Biochemist: The binder covers a largely helical surface, with flanking loops, on a transglycosylase SLT domain-containing protein from Aeromonadales. It is a minibinder of 93 residues.

Target: MNKIKLFSFLLAGLLVLSQSSDAAQMQCHGKAAHWRDIAYSTGVMNKYKDVRNCIAWTAYQFDLPEELLYAMLDVERGPINGKCRTNKNGTQDCGPAQINDVRLKELKEFNLTKSDIKSKPCHNVWAMGYLLRREIERADGKIWRGVGNYHYNYSANPEIHNRYIRKVKSSWRKLNKKIESYCNQ

Starting binder: MRVILELKFKEVIVEIVAEPLPGGRVRVRIVKRFSNGDVLILENEIPEKELEKNEKEIAEVLKSGKVSKIFIAPSLTLVFRDKKGKTLKTIKL

Here is the predicted structure of the unmutated complex.
Amino acid sequence: MNKIKLFSFLLAGLLVLSQSSDAAQMQCHGKAAHWRDIAYSTGVMNKYKDVRNCIAWTAYQFDLPEELLYAMLDVERGPINGKCRTNKNGTQDCGPAQINDVRLKELKEFNLTKSDIKSKPCHNVWAMGYLLRREIERADGKIWRGVGNYHYNYSANPEIHNRYIRKVKSSWRKLNKKIESYCNQ
Amino acid sequence: MRVILELKFKEVIVEIVAEPLPGGRVRVRIVKRFSNGDVLILENEIPEKELEKNEKEIAEVLKSGKVSKIFIAPSLTLVFRDKKGKTLKTIKL
């Protein structure tokens, strides 16, 4: 008796309490529109056009703001053409999200190889989302500590860690300002 | 074409579907349909017998009643986890 009513309430509560399905929807030129469609209309995300659906899936799969993923990709400025950058310690940062070799062990369970991370932008972005979610969980749900730790561990170097966070916040604000400017035209 | 698994989320429907091919092979697709009309499709071609093995493993892990989260990687890898984040099963399609 209570189980049937509780199941119905939980389903309705999840559908009603969550704004996640409409969280990115906003008013633009007098019409409700998804921020993603507005952002692409500004041209700011054209570099990632071919992986837009992978970015959206990654944001959904890992319960991450889609804007945050774009801001991090903008800060990383990684190549999408199958290249890596070599660090001083001999490890490499590969692809759009600049995923380092030391992360490959964490990705092995998903059958995500270095070749995948290097050469397949969709695989690279999904891996970024997974690694970011893990860093957020390791930080007890503290999103910005997780974002910083994605790049550089706080205890190892707070200056590098905090600088990355500031860059990501700045990139996110610039994206929002471009969207606002477009919608005010 | 037959549906192996269907997951309905708030903003996306995910279907794993199989299409028979000549020579005892199948095309397996993960189809993600977003509420804005966008579609993401990832696919592989495997022997039918391999798909049958994968289907049995999917059914077995779901029957356990322990699955809390399913990760669907672009490598066509499914990872089934319990609510504490422990991996129950990993299946490559």

Structural biologist: That surface includes the target's aromatic W57, F110 and W126 and its polar N53, Q61 and E109. Every structure and binding outcome here comes from computed models of the complex, not from measurement.

Biochemist: In the first round, how does I72M+P74S+R81I+T87S compare with the parent sequence, our best design so far?

Structural biologist: It falls far short in predicted affinity, with no reliable pose. In the parent, I72 rests on target W57, loop residue P74 on target C122, H123 and W126, and R81 and T87 make polar contacts with target E109. Any of these could matter.

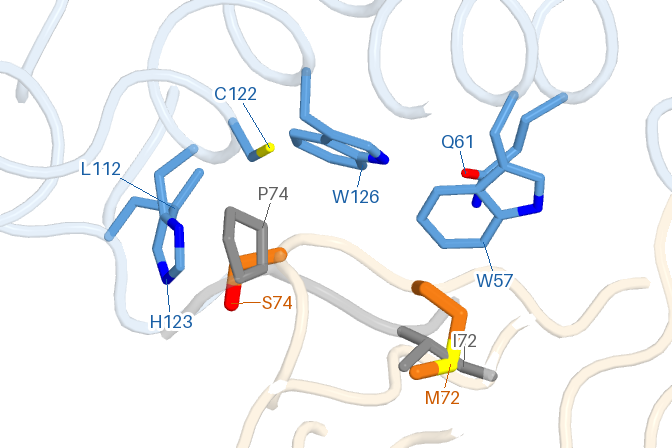
I72M and P74S near target W57, H123 and W126, with old side chains gray, new ones orange and target residues blue. Dashes in these pictures mark polar contacts in a single prediction; the description keeps to bonds found in a majority of the models.

Biochemist: Would I70W+P74Y+V79L+R81W be expected to raise or lower predicted binding?

Structural biologist: It is predicted to lower it sharply, and no convincing complex forms. Larger side chains may crowd the sites where P74 meets target W126 and V79 meets target F110. Tryptophan also cannot replace R81's salt bridge to target E109.

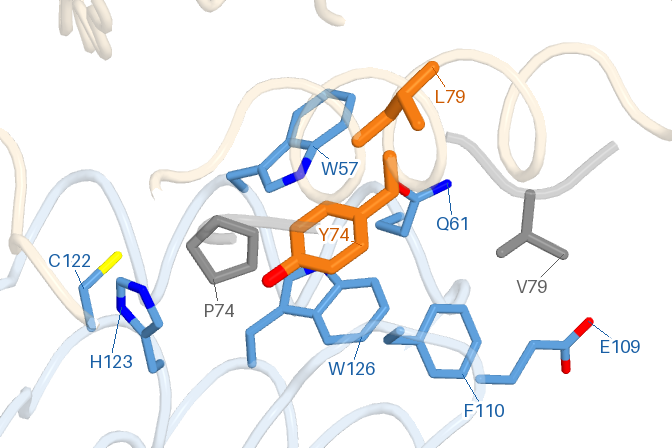
P74Y and V79L overlaid on the parent's pose, near target E109, F110 and W126.

Biochemist: Should K10I+F34Y be avoided?

Structural biologist: Yes, predicted binding drops. Binder K10 only grazes the target, but F34, on the third strand, lies against target N53, A56 and W57. Tyrosine trades that packing for a hydrogen bond to N53's backbone as the binder shifts, perhaps a poor exchange here.

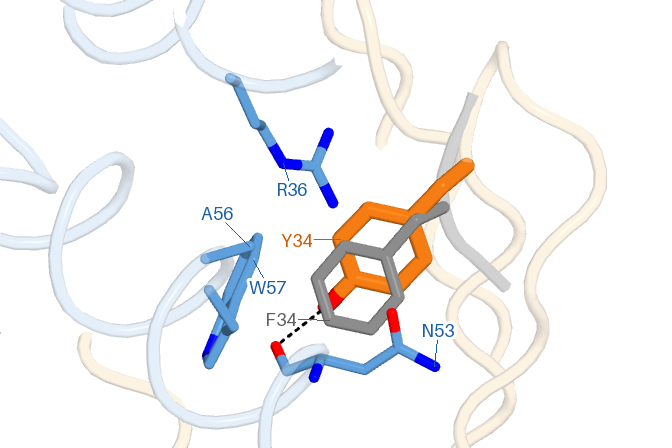
F34Y beside target N53, A56 and W57.

Biochemist: What's the binding verdict on F34E+I72V+P74L+K92E?

Structural biologist: Unfavorable: much weaker predicted binding, without a dependable pose. Binder F34 and I72 both pack on target W57, so adding a charge at one and shortening the other plausibly undermines that patch, though the other mutations may contribute.

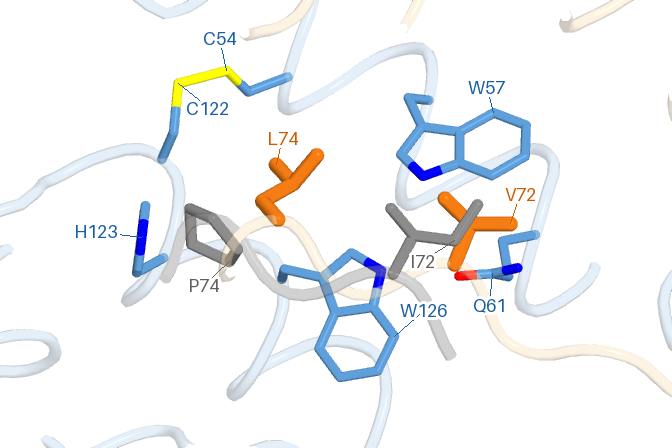
P74L and I72V near target W57, H123 and W126.

Biochemist: How does D38Y+V39F+I70E+V79A affect recognition of the target?

Structural biologist: Recognition suffers in the model. The binder loses D38's salt bridge to target R52 and the backbone hydrogen bonds from V39 and I70 to target N53 and Q61. A79 keeps only target F110. A new salt bridge from binder K10 to target D63 apparently cannot compensate.

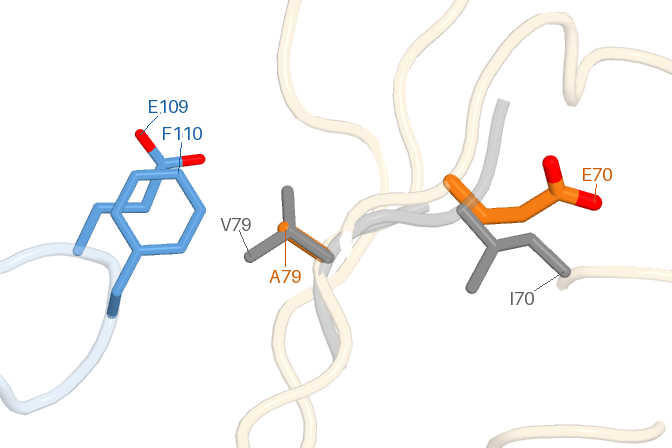
V79A and I70E, with target E109 and F110.

Biochemist: What verdict would you give K10E+A73Q?

Structural biologist: Unfavorable; predicted binding goes far down, and the binder finds no credible placement. Its A73 nestles against target F110 and W126, where a long polar glutamine probably fits badly, though the charge reversal at K10 is not excluded.

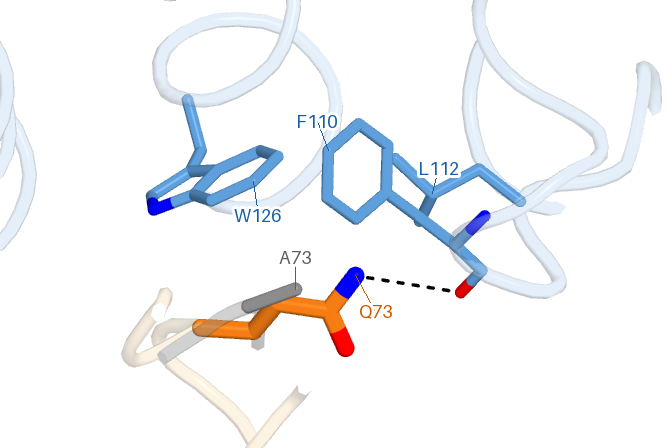
A73Q beside target F110, L112 and W126.

Biochemist: How does F9L+K10R+F71I+P74D compare with the parent sequence?

Structural biologist: It falls well short in predicted affinity. Binder R10 gains a salt bridge to target D22 and I71 keeps most of phenylalanine's packing, while I70 loses its hydrogen bond to target Q61. D74 retains proline's neighbors, but a charge against target W126 may be costly.

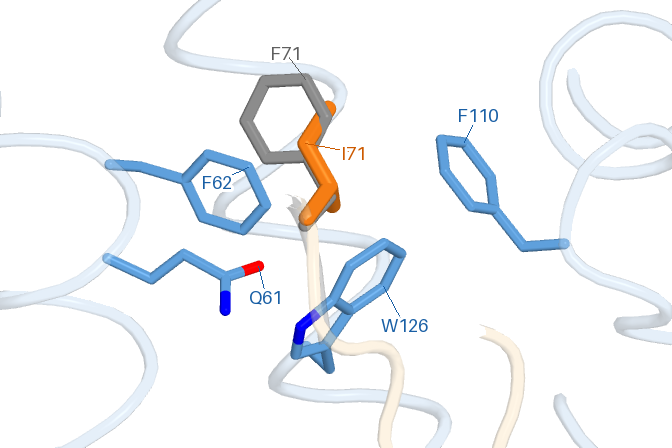
F71I near target Q61, F62, F110 and W126, with the parent overlaid on the new pose.

Biochemist: Would V14I+I70V+I72V+S75Q raise or lower predicted binding?

Structural biologist: Lower it greatly, the prediction says. Binder V72 still touches target W57 but loses the backbone hydrogen bond to it. Q75 reaches target N111 and H123, abandoning serine's bond to the backbone of target F110. That loop position may prefer a short hydroxyl side chain.

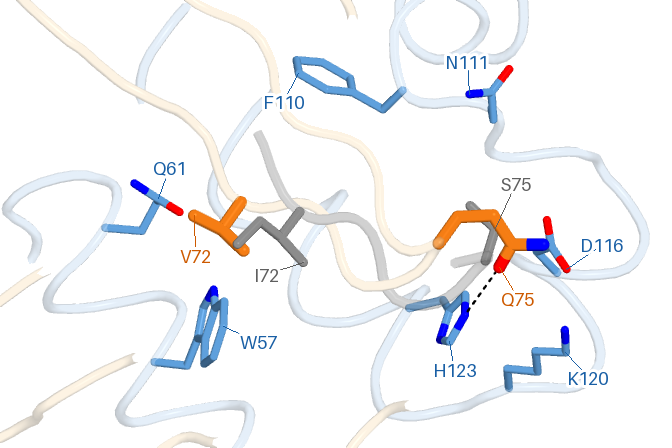
S75Q and I72V near target W57, F110, N111 and H123.

Biochemist: Should F34Y+L40I+I70V+F71M be avoided?

Structural biologist: Not necessarily; it is predicted to be neutral, so the parent stays. Binder Y34 now hydrogen bonds to target R36, and M71 lies on target F62, F110 and Y130. Binder positions 38 and 40 lose their contacts, so the structure does not readily explain the tie. Tyrosine at 34 seems tolerable in some settings.

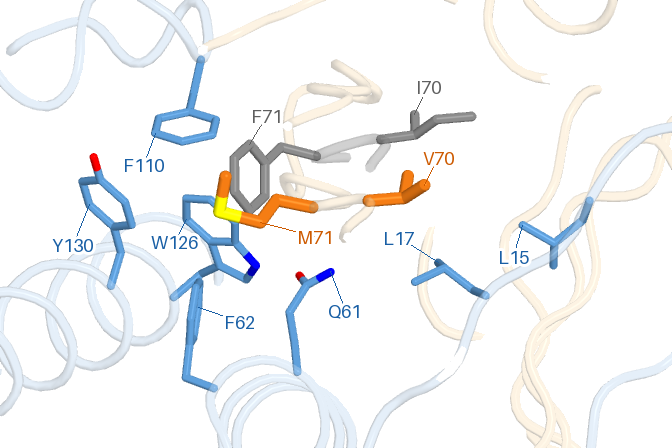
F71M and I70V near target Q61, F62, F110 and Y130.

Biochemist: What's the binding verdict on A73G+K92R?

Structural biologist: Unfavorable: weaker predicted binding. Binder R92 meets target N111 as lysine does, but G73 leaves target F110 and only brushes W126, while neighboring loop contacts rearrange. Alanine's methyl probably fills useful space, and glycine may also loosen the strand.

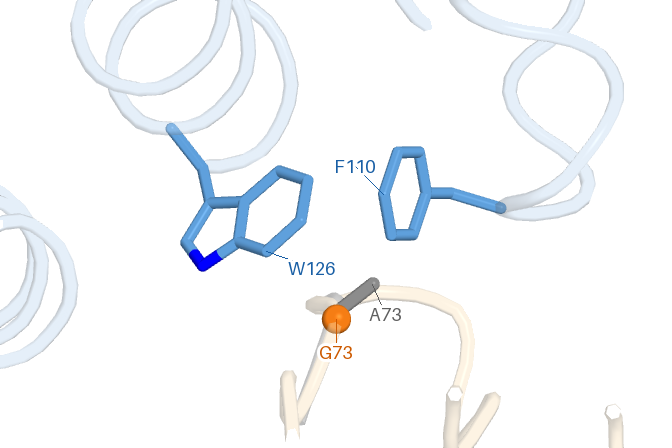
A73G beside target F110 and W126.

Biochemist: What does E11L+T77H do to recognition?

Structural biologist: It suffers badly in the model. Binder T77, on the sixth strand, hydrogen bonds to target N111 and the backbone of F110. Histidine touches both but bonds to neither, a likely cost, although L11 also loosens contact with target S21.

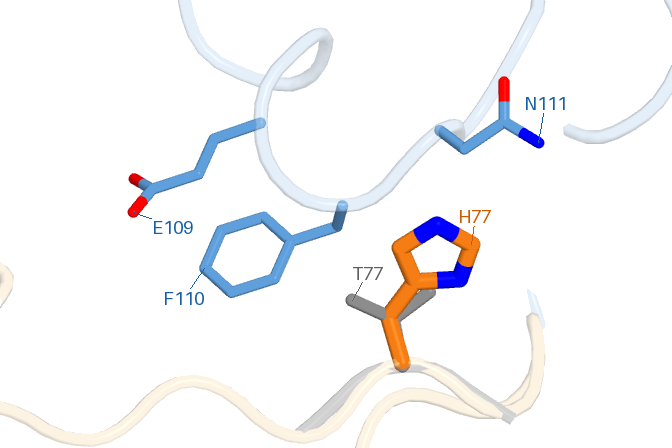
T77H near target F110 and N111, with the parent overlaid on the new pose.

Biochemist: What verdict would you give F9Y+V12F?

Structural biologist: Neutral; predicted binding is about flat, and the parent stays. Both new rings in this binder loop lie on target W57 and Y60, but binder F34 slips off W57. The extra aromatic bulk may merely redistribute the packing.

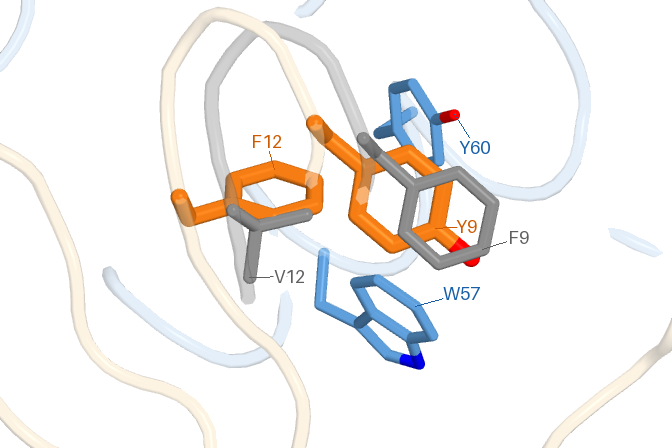
F9Y and V12F beside target W57 and Y60.

Biochemist: How does K32L+I72K compare with the parent sequence?

Structural biologist: It falls far short in predicted affinity, with no trustworthy pose. Both binder positions pack on target W57. Lysine at 72 would bring a charge to where the binder's backbone bonds to target W57, Q61 and W126, which seems the likelier problem.

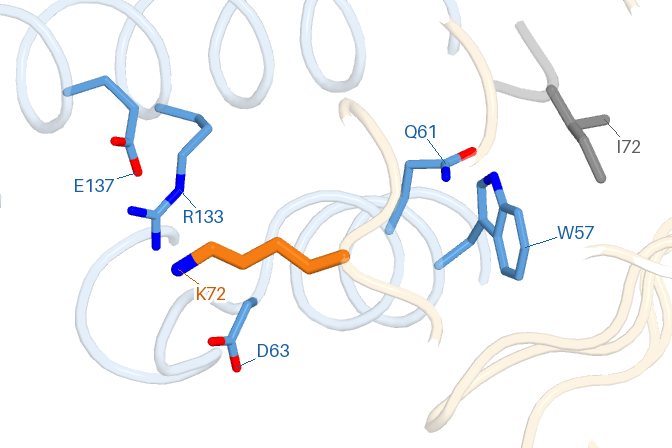
I72K overlaid on the parent's pose, near target W57 and Q61.

Biochemist: Would F71I+S75T raise or lower predicted binding?

Structural biologist: It is expected to raise it, and this becomes the parent sequence. Binder I71 keeps target F62, F110 and W126. T75 preserves the hydrogen bond to F110's backbone and adds packing on target N111 and L112, plausibly through its extra methyl. The binder shifts, bringing L40 onto target W57 but losing the backbone bonds from I70 to target Q61 and I72 to W57. Neither mutation can take sole credit, but F71I's earlier poor showing may reflect its companions.

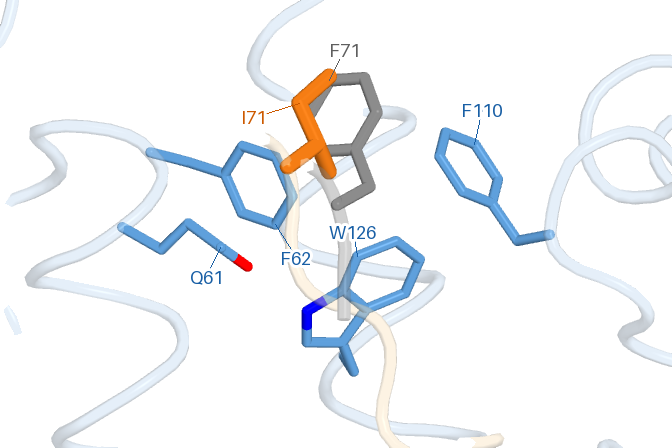
F71I among target Q61, F62, F110 and W126.

Biochemist: Should K8Y+A73V be avoided?

Structural biologist: Yes, predicted binding drops steeply from the new parent. Binder Y8 picks up target K5 and V73 adds target L112, yet I71 loses target F62 and R81 its bond to target Y130. Branching at 73 may push the binder out of position.

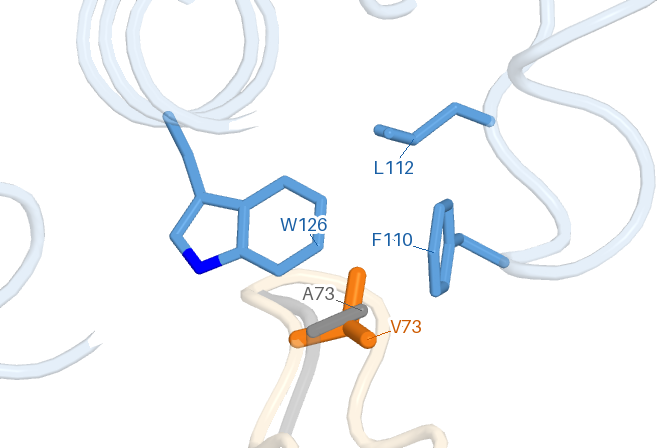
A73V beside target F110, L112 and W126.

Biochemist: What's the binding verdict on F9D+A59E+K63E+T90V?

Structural biologist: Favorable: stronger predicted binding, so all four join the parent sequence. Binder V90 packs on target E109, which T90 only skims in the preceding parent. D9 in the loop and E59 and E63 in the helix make little or no contact. They make the binder more negative, but the contacts hardly explain the gain.

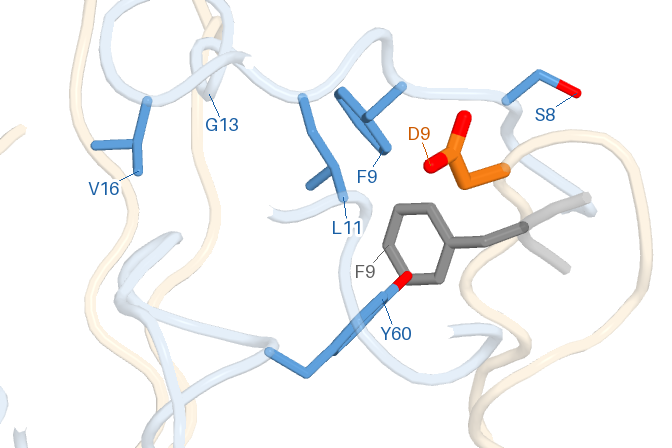
Binder F9D near target S8, F9 and Y60.

Biochemist: How does F34L+I72V+T75E+K92M affect recognition?

Structural biologist: It suffers severely in the model, which yields no reliable pose, so the parent stays. Binder positions 34 and 72 both shrink beside target W57, and glutamate lacks the hydroxyl with which T75 can bond to target F110's backbone. The causes cannot be separated.

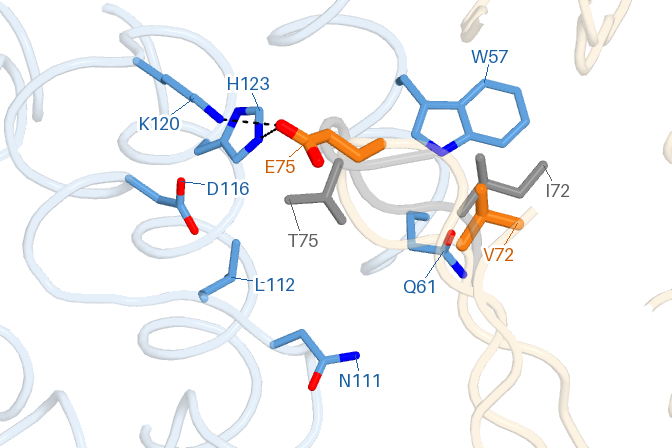
T75E and I72V near target W57, N111 and L112.

Biochemist: Which design is best overall, and what does this target want?

Structural biologist: The best carries F9D+A59E+K63E+F71I+S75T+T90V. It is predicted to bind better than the starting design, with a confidently modeled interface.

Final binder: MRVILELKDKEVIVEIVAEPLPGGRVRVRIVKRFSNGDVLILENEIPEKELEKNEKEIEEVLESGKVSKIIIAPTLTLVFRDKKGKTLKVIKL

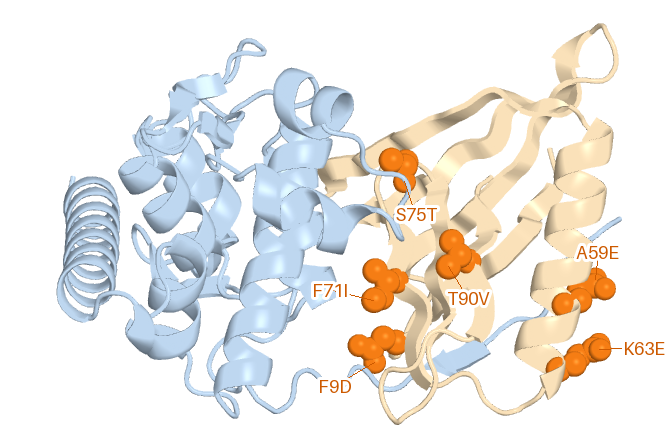
The final complex, with the target pale blue, the binder pale orange and side chains that differ from the start as orange spheres.

Structural biologist: The predictions favor hydrophobic cover for the target's aromatic residues. Binder V14, F34, L40 and I72 meet target W57, while binder I71, A73 and P74 meet target W126, with I71 and A73 also against F110. Position 71 accepts several hydrophobic side chains, but 73 appears to need alanine's size.

Along the target's loop, the models favor short hydroxyl side chains at binder 75 and 77 to bond to F110's backbone. The best design also keeps salt bridges from binder R81 to target E109 and binder D38 to target R52.

The predictions disfavor replacing I72 or P74, resizing A73, and putting long or bulky side chains at 75 or 77. Since the mutations always come in groups, these preferences for single positions remain inferences.